# Fitting a nanobody to a DUF5675 protein, step by step

The starting design was a 113-residue nanobody with no convincing predicted position on its target, a DUF5675 domain-containing protein from Gammaproteobacteria. All structures and binding outcomes here were computed, and none was measured.

Target sequence: MVELERWAYTPVGVFGTLRIGRWSCYTVERPWAGNRPNVSCIPEGVYPLRMRRSGVVTRSTGGEYQEGWEVCDVPGRTFIMLHPANTMDDLEGCIGPGEDIGVVRGKWSVTHSRAAFRELMDQLDERDEWTLDIRPFRVQWP

Starting nanobody: EVQLVESGGGVVQPGGSLRLSCVASRITLKSSNVAWYRQTPGNQRDWLATILKNGAAFYADSVKGRFTVSRDNAKNTVYLQMNSLRPEDTALYYCRDFKRAYWGQGTLVTVSS

Structure prediction before any mutation:
Amino acid sequence: MVELERWAYTPVGVFGTLRIGRWSCYTVERPWAGNRPNVSCIPEGVYPLRMRRSGVVTRSTGGEYQEGWEVCDVPGRTFIMLHPANTMDDLEGCIGPGEDIGVVRGKWSVTHSRAAFRELMDQLDERDEWTLDIRPFRVQWP
Amino acid sequence: EVQLVESGGGVVQPGGSLRLSCVASRITLKSSNVAWYRQTPGNQRDWLATILKNGAAFYADSVKGRFTVSRDNAKNTVYLQMNSLRPEDTALYYCRDFKRAYWGQGTLVTVSS
Repeated sequence: MVELERWAYTPVGVFGTLRIGRWSCYTVERPWAGNRPNVSCIPEGVYPLRMRRSGVVTRSTGGEYQEGWEVCDVPGRTFIMLHPANTMDDLEGCIGPGEDIGVVRGKWSVTHSRAAFRELMDQLDERDEWTLDIRPFRVQWP
Repeated sequence: EVQLVESGGGVVQPGGSLRLSCVASRITLKSSNVAWYRQTPGNQRDWLATILKNGAAFYADSVKGRFTVSRDNAKNTVYLQMNSLRPEDTALYYCRDFKRAYWGQGTLVTVSS
């Protein structure tokens, strides 16, 4: 199980924390815009992850990887990948991992995205079945 | 056990101000990213503001210009300064380190005319 908890919803990005067991990183996504293709982050939900060949993974990693994890079965969306990205401008609905939060080119960003992506790829053994659980920040009422 | 404790809530008239505090035990907040949330009965939690360990701050549109988040690392405390309060700001307020999966009891803010 891969868990994504979104904790900041801003006009320049949605920021969250991705967790796989004890490992974690930060994420950036585009703002919510009604699940519109190429504009919006994807809806909250539980989605299968499947390894696939991806041009965006190849380009964003400088060729270090040619495959990455696709977030599958998203209503109305295709080819949603986990791939290196620093700001929302690098994304069309995909999810960009980073080791920290910062400012790049005047925008809120994740930093060290290629390094975080490499670590993420190391966590997800492709022989195993993985799901991504995207959820909003929650409070349990006492 | 790590514990974040909210305080500073109370009853205030519309247009008034309150300063909430978020104090940690067993961890040093200077290395933590801390966020403030509020909840009204029957509703989900609203994110209000985040302050990062590097001091950068982010705000929800509903509170931008009225609320300010700040950090005092010497006191191991994060603050939420709330100005120009309105009845719709009445809620239970929480702080959280968003890499951790726990909540405190919160501090109640009531804005009544």

Each step mutated the template, meaning the best design so far, and was compared with it. Residues are numbered sequentially along each chain, without an antibody numbering scheme.

## Step 1: F58M and K99L

Together, F58M in CDR2 and K99L in CDR3 strengthened the modelled interaction and became the template. The nanobody now settled into a definite position, with Met58 against target Trp7 and Trp108. Its Leu99 lay along target Ser24, Cys25 and Tyr26, making backbone hydrogen bonds to Arg19 and Ser24. Leucine may suit this strand better than a positive lysine near Arg19, though neither mutation was tested alone.

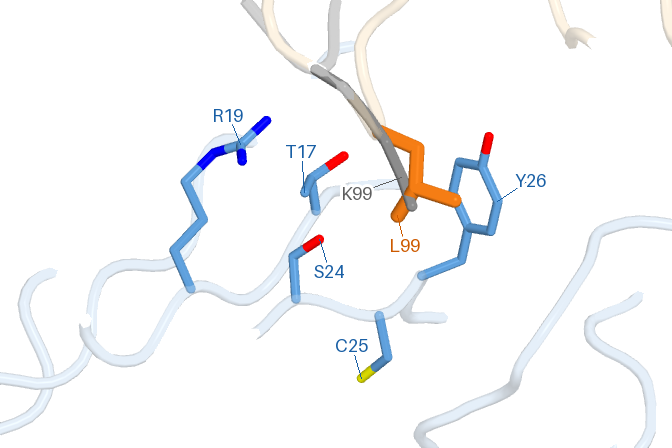
K99L is shown with target Arg19, Ser24, Cys25 and Tyr26, with the old side chain gray, the new one orange and target residues blue. Only one of the repeated predictions is pictured each time, with dashes for its possible hydrogen bonds; the discussion ignores those that don't recur across predictions.

## Step 2: L52P, K53Y and F98K

Computed binding went down with L52P, K53Y and F98K, and the template stayed. Binder Leu52 had touched target Ile101 and Trp108, Lys53 had formed a salt bridge with target Asp100, and Phe98 had met target Trp7 and Phe137. The variant could not be placed reliably. Lost hydrophobic packing or the missing charge pair could each have contributed.

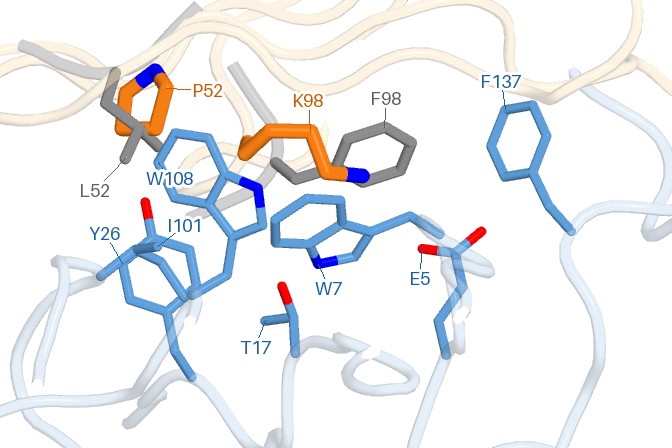
F98K and L52P are laid onto the earlier design's pose, near target Trp7, Ile101, Trp108 and Phe137.

## Step 3: L52I

L52I alone produced a large predicted gain and was carried forward. Like leucine, this CDR2 isoleucine rested on target Ile101 and Trp108. Elsewhere, binder Trp103 moved from target Phe137 to Gln140, and binder Thr50 eased away from target Trp7. Branching closer to the backbone may fit this hydrophobic patch better, but the contacts do not explain the size of the gain.

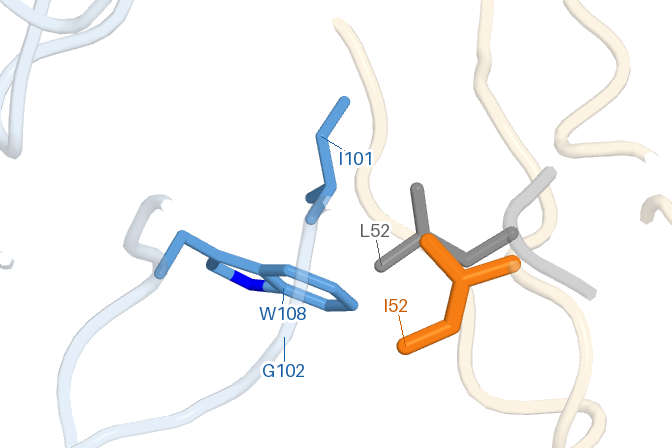
L52I appears beside target Ile101, Gly102 and Trp108.

## Step 4: I52F and F98E

With I52F and F98E, the modelled interaction became much weaker, and both were discarded. No dependable binding position remained. Phenylalanine may have been too bulky for the site on target Ile101 and Trp108, while glutamate brought a charge to where the binder's ring had met target Trp7 and Phe137.

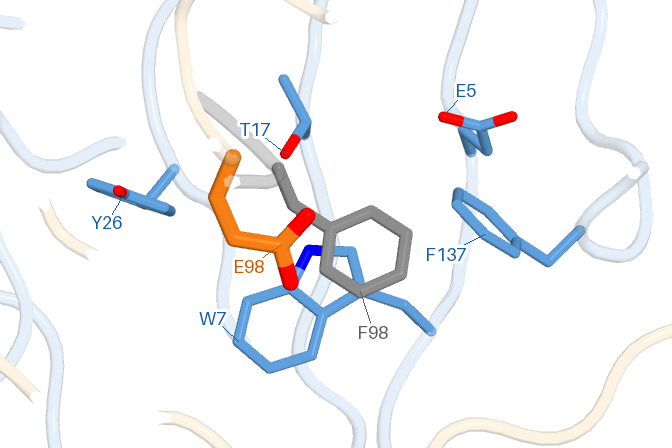
F98E is drawn with target Glu5, Trp7, Tyr26 and Phe137.

## Step 5: M58F and F98L

M58F and F98L were predicted to diminish binding, so the template was unchanged. Restoring binder Phe58 preserved contact with target Trp108 but gave up Trp7. Binder Leu98 kept target Trp7, traded Phe137 for Tyr26 and lost the backbone hydrogen bond to Arg19. Flexible methionine may span the two tryptophans better than a rigid ring, although either mutation could be responsible.

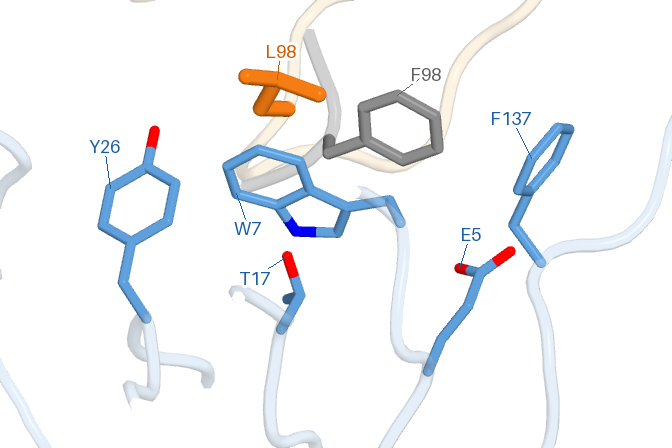
F98L is shown among target Trp7, Thr17, Tyr26 and Phe137.

## Step 6: N33S and L99M

Pairing N33S in CDR1 with L99M brought a large predicted loss, and neither was kept. Binder Asn33 had hydrogen-bonded to target Tyr26 and Asp100, while Leu99 had lain along the target strand bearing Tyr26. The variant lacked a clear placement. Serine may be too short to make those bonds, and methionine may sit less snugly than leucine.

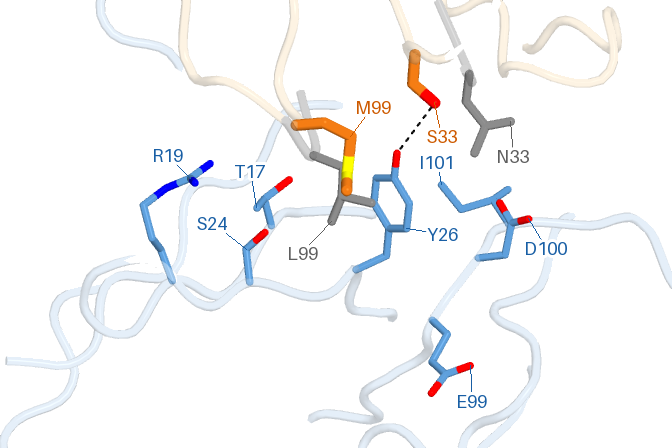
L99M and N33S appear with target Arg19, Ser24, Tyr26 and Asp100.

## Step 7: T50A

T50A in CDR2 sent computed binding sharply down and was dropped. Binder Thr50 had only grazed target Trp7, and alanine made no consistent contact. CDR3 changed, however: Phe98 exchanged target Phe137 for Tyr26 and Ile101 and lost its backbone hydrogen bond to Arg19, while binder Leu99 lost its bond to target Ser24. Threonine may therefore help hold neighbouring binder residues in place.

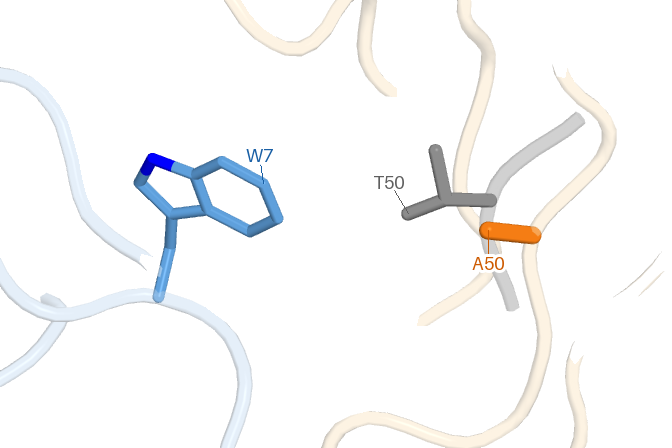
T50A is shown next to target Trp7.

## Step 8: F98W

On its own, F98W greatly weakened the modelled interaction and was not retained. The larger ring still met target Trp7 but touched Tyr26 instead of Phe137. Backbone hydrogen bonds from binder position 98 to target Arg19, and from Leu99 to target Ser24, disappeared. Aromatic character was apparently not enough, and the extra bulk probably disturbed the loop's alignment.

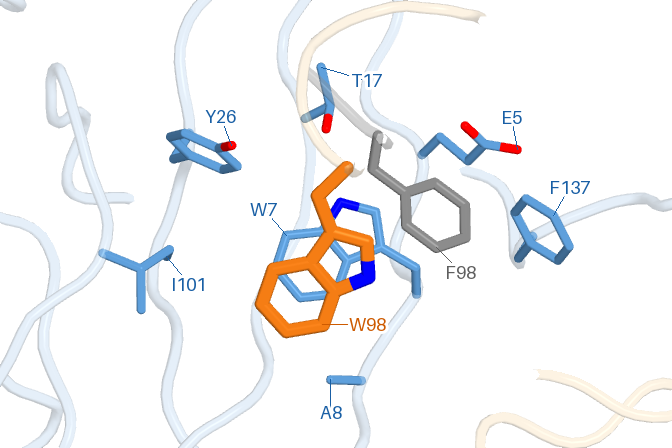
F98W is drawn among target Trp7, Thr17, Tyr26 and Phe137.

## Step 9: A57V and A101N

A57V and A101N were predicted to boost binding and gave a new template. In CDR3, Asn101 rested against target Arg19, which alanine had scarcely reached, so a longer polar side chain may suit that spot. Binder Val57 still only brushed target Trp108, but neighbouring Met58 gained target Thr10 and Phe15, and Thr50 settled back against target Trp7. Either mutation could have contributed.

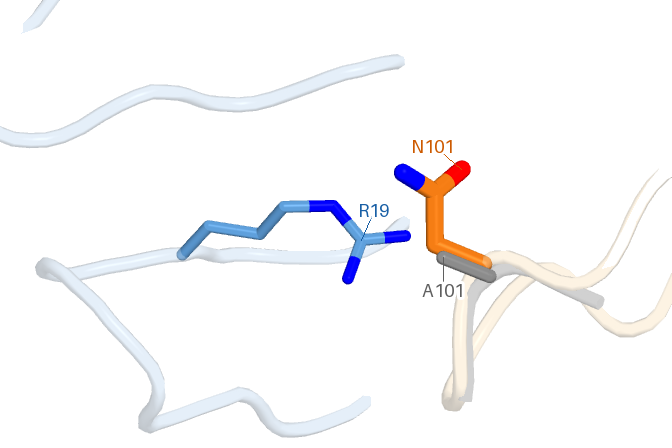
A101N appears beside target Arg19.

## Step 10: M58L, F98L and N101G

Combining M58L, F98L and N101G lowered computed binding, leaving the template in place. Binder Leu58 lost target Thr10, and Leu98 lost target Glu5 and Phe137 while keeping its backbone hydrogen bonds. Binder Gly101, with no side chain, hardly reached target Arg19. Thinner packing across these sites is a plausible cause.

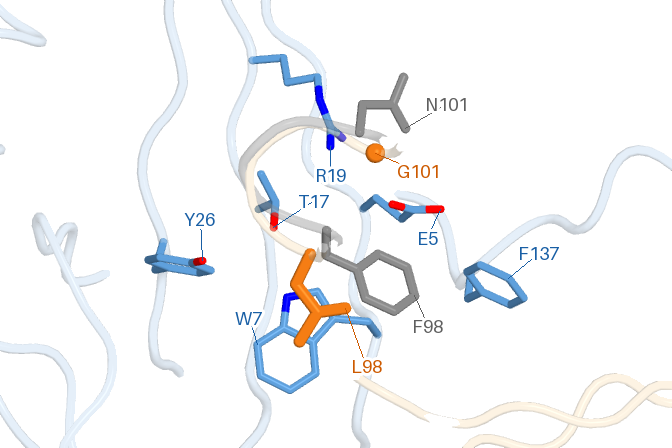
F98L and N101G are shown with target Glu5, Trp7, Arg19 and Phe137.

## Step 11: N33P and I52V

N33P with I52V led to a steep predicted loss and was set aside. Binder Pro33 touched target Trp7 and Tyr26 but lacked asparagine's hydrogen bonds to Tyr26 and Asp100. The smaller binder Val52 kept target Ile101 and swapped Trp108 for Trp7. The nanobody shifted, and its Lys53 lost the salt bridge to target Asp100, suggesting that the original contacts helped set its orientation.

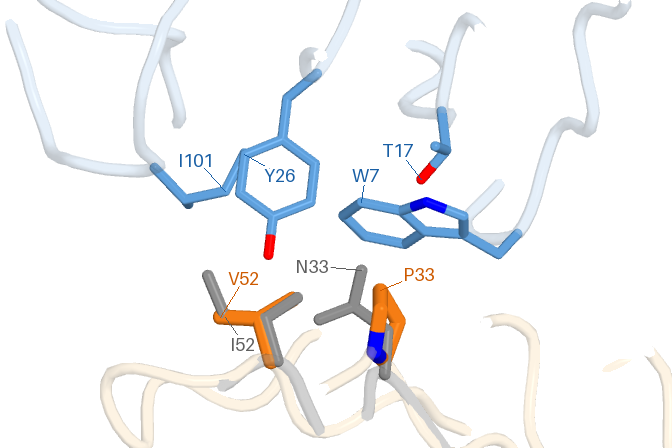
N33P and I52V appear with target Trp7, Tyr26 and Ile101, with the old binder laid onto the new pose.

## Step 12: R96H and F98L

After R96H and F98L, the modelled interaction got weaker, and the template stood. In CDR3, Arg96 had formed a salt bridge with target Glu5 and a hydrogen bond to the Arg138 backbone, despite lying near the positive Arg19. Histidine merely grazed target Phe137. Binder Leu98 also lost target Phe137 and the backbone bond to Thr17. Any relief from charge repulsion seemingly fell short of these losses.

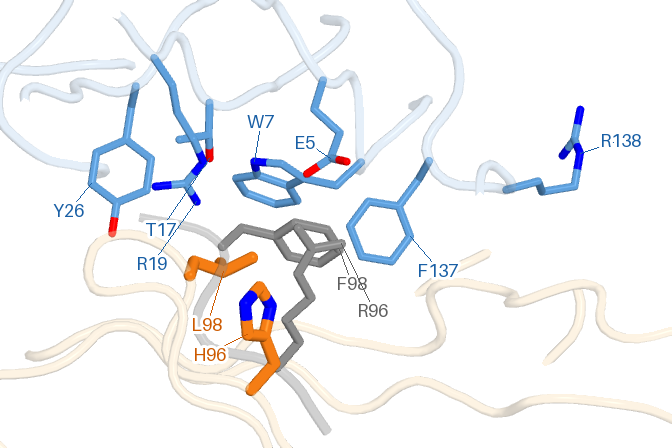
F98L and R96H are drawn with target Glu5, Arg19, Phe137 and Arg138.

## Step 13: V34M, V57I and Y59W

V34M, V57I and Y59W raised computed binding, and all three entered the template. Binder positions 34 and 59 made no lasting target contact before or after, and Ile57 only skimmed target Trp108, as valine had. Binder Met58 regained target Trp7, while some packing by binder Asn33, Thr50 and Phe98 vanished. These contacts offer no clear explanation for the gain.

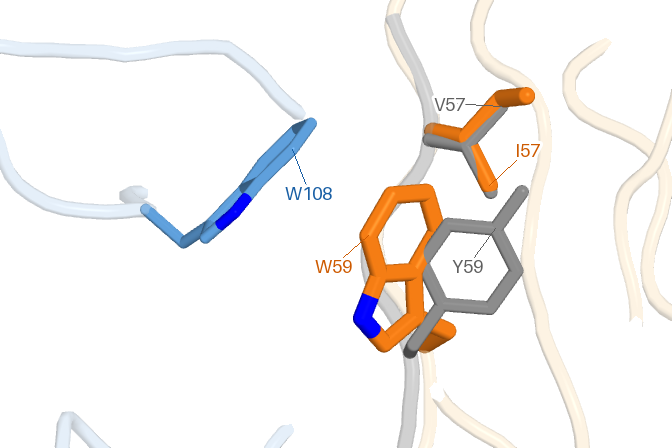
V57I and Y59W are shown with target Trp108.

## Step 14: M58L and F98L

M58L and F98L gave a predicted loss and were not adopted. Binder Leu58 held target Thr10, Phe15 and Trp108 but missed Trp7. Binder Leu98 lost target Phe137 and the backbone hydrogen bond to Thr17, and framework Trp47 also left Phe137. The leucines may lack the reach to cover this aromatic surface.

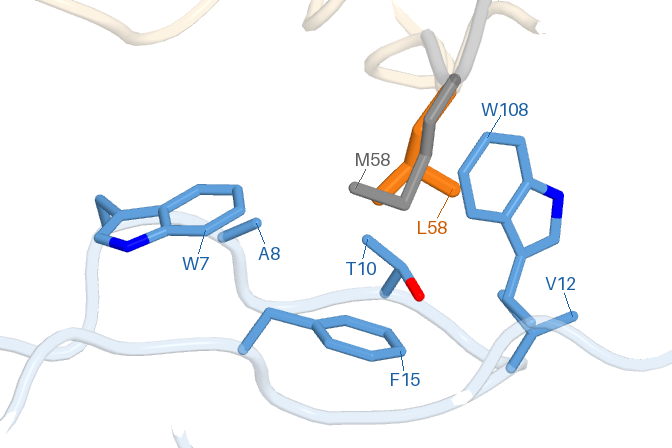
M58L appears among target Trp7, Thr10, Phe15 and Trp108.

## Step 15: I57M and F98L

With I57M and F98L, computed binding fell far below that of the template, which was kept. Binder position 57 remained marginal to target Trp108. Leu98 preserved its backbone hydrogen bonds, but both it and binder Trp47 lost target Phe137, and binder Met58 lost target Trp7. Reduced aromatic packing may have contributed, though it does not explain why the drop exceeded that in step 14.

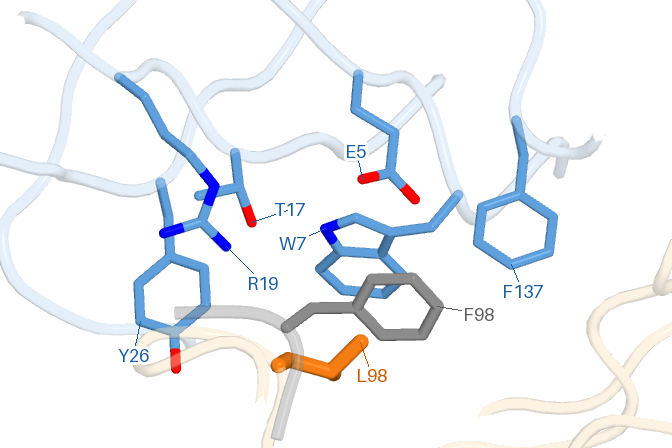
F98L is drawn with target Trp7, Thr17, Arg19 and Phe137.

## Step 16: N33W and T50D

N33W and T50D were predicted to diminish binding severely and were discarded. The nanobody no longer had a well-defined position. Tryptophan probably could not reproduce binder Asn33's hydrogen bonds to target Tyr26 and Asp100, and aspartate may have buried an unpaired charge near target Trp7.

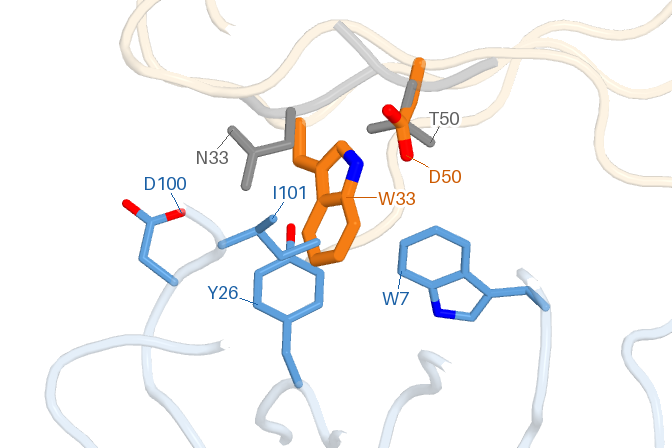
N33W and T50D are laid onto the earlier design's pose, beside target Trp7, Tyr26 and Asp100.

## Step 17: F98W and L99M

F98W plus L99M made the modelled interaction far weaker, and the template remained. Binder Trp98 spread onto target Ala8, Tyr26 and Ile101 but lost Phe137 and the backbone bond to Arg19. Binder Met99 retained leucine's packing partners without the backbone bond to target Ser24. The same bonds vanished in step 8, again suggesting that added bulk misaligned CDR3.

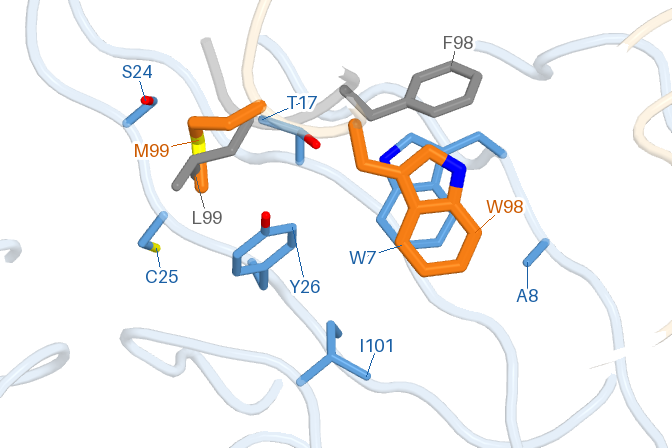
F98W and L99M are shown with target Trp7, Ala8, Ser24, Tyr26 and Ile101.

## The resulting design

The best design came from step 13. It carried V34M, L52I, A57I, F58M, Y59W, K99L and A101N, with a confidently modelled interface and much stronger predicted binding than the start.

Final nanobody: EVQLVESGGGVVQPGGSLRLSCVASRITLKSSNMAWYRQTPGNQRDWLATIIKNGAIMWADSVKGRFTVSRDNAKNTVYLQMNSLRPEDTALYYCRDFLRNYWGQGTLVTVSS

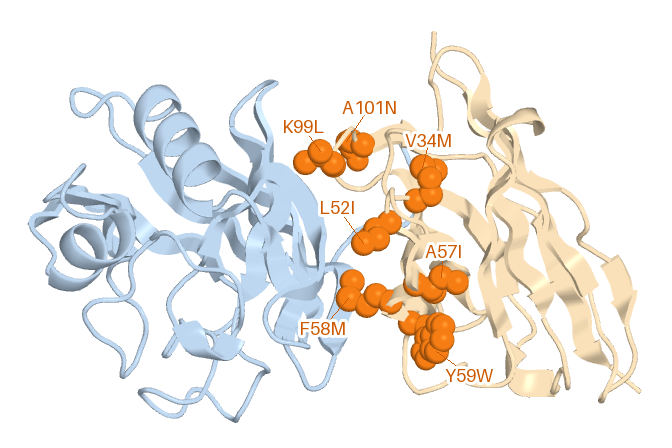
The whole final complex shows the target in pale blue, the binder in pale orange and side chains that differ from the start as orange spheres.

## What this target wants from a binder

The predictions favored closely fitted hydrophobic side chains. On the binder, these were Ile52 against target Ile101 and Trp108; flexible Met58 across target Trp7, Thr10, Phe15 and Trp108; Phe98 against target Trp7 and Phe137; and Leu99 along target Ser24 to Tyr26. Framework Tyr37, Gln39, Arg45, Trp47 and Trp103 added packing around target Phe137 to Val139, but were never varied.

Polar contacts completed the favored interface. The CDR3 backbone hydrogen-bonded to target Thr17, Arg19 and Ser24, and binder Asn33 to target Tyr26 and Asp100. Positive binder Lys53 and Arg96 paired with target Asp100 and Glu5, respectively, while binder Asn101 rested on target Arg19.

Single mutations gave the clearest guidance: the predictions preferred isoleucine to leucine at binder position 52, phenylalanine to tryptophan at 98, and threonine to alanine at 50, despite its faint contact. Combined mutations argued more tentatively against leucine or a charge at 98, against replacing Asn33 or Met58, and against giving up either salt bridge.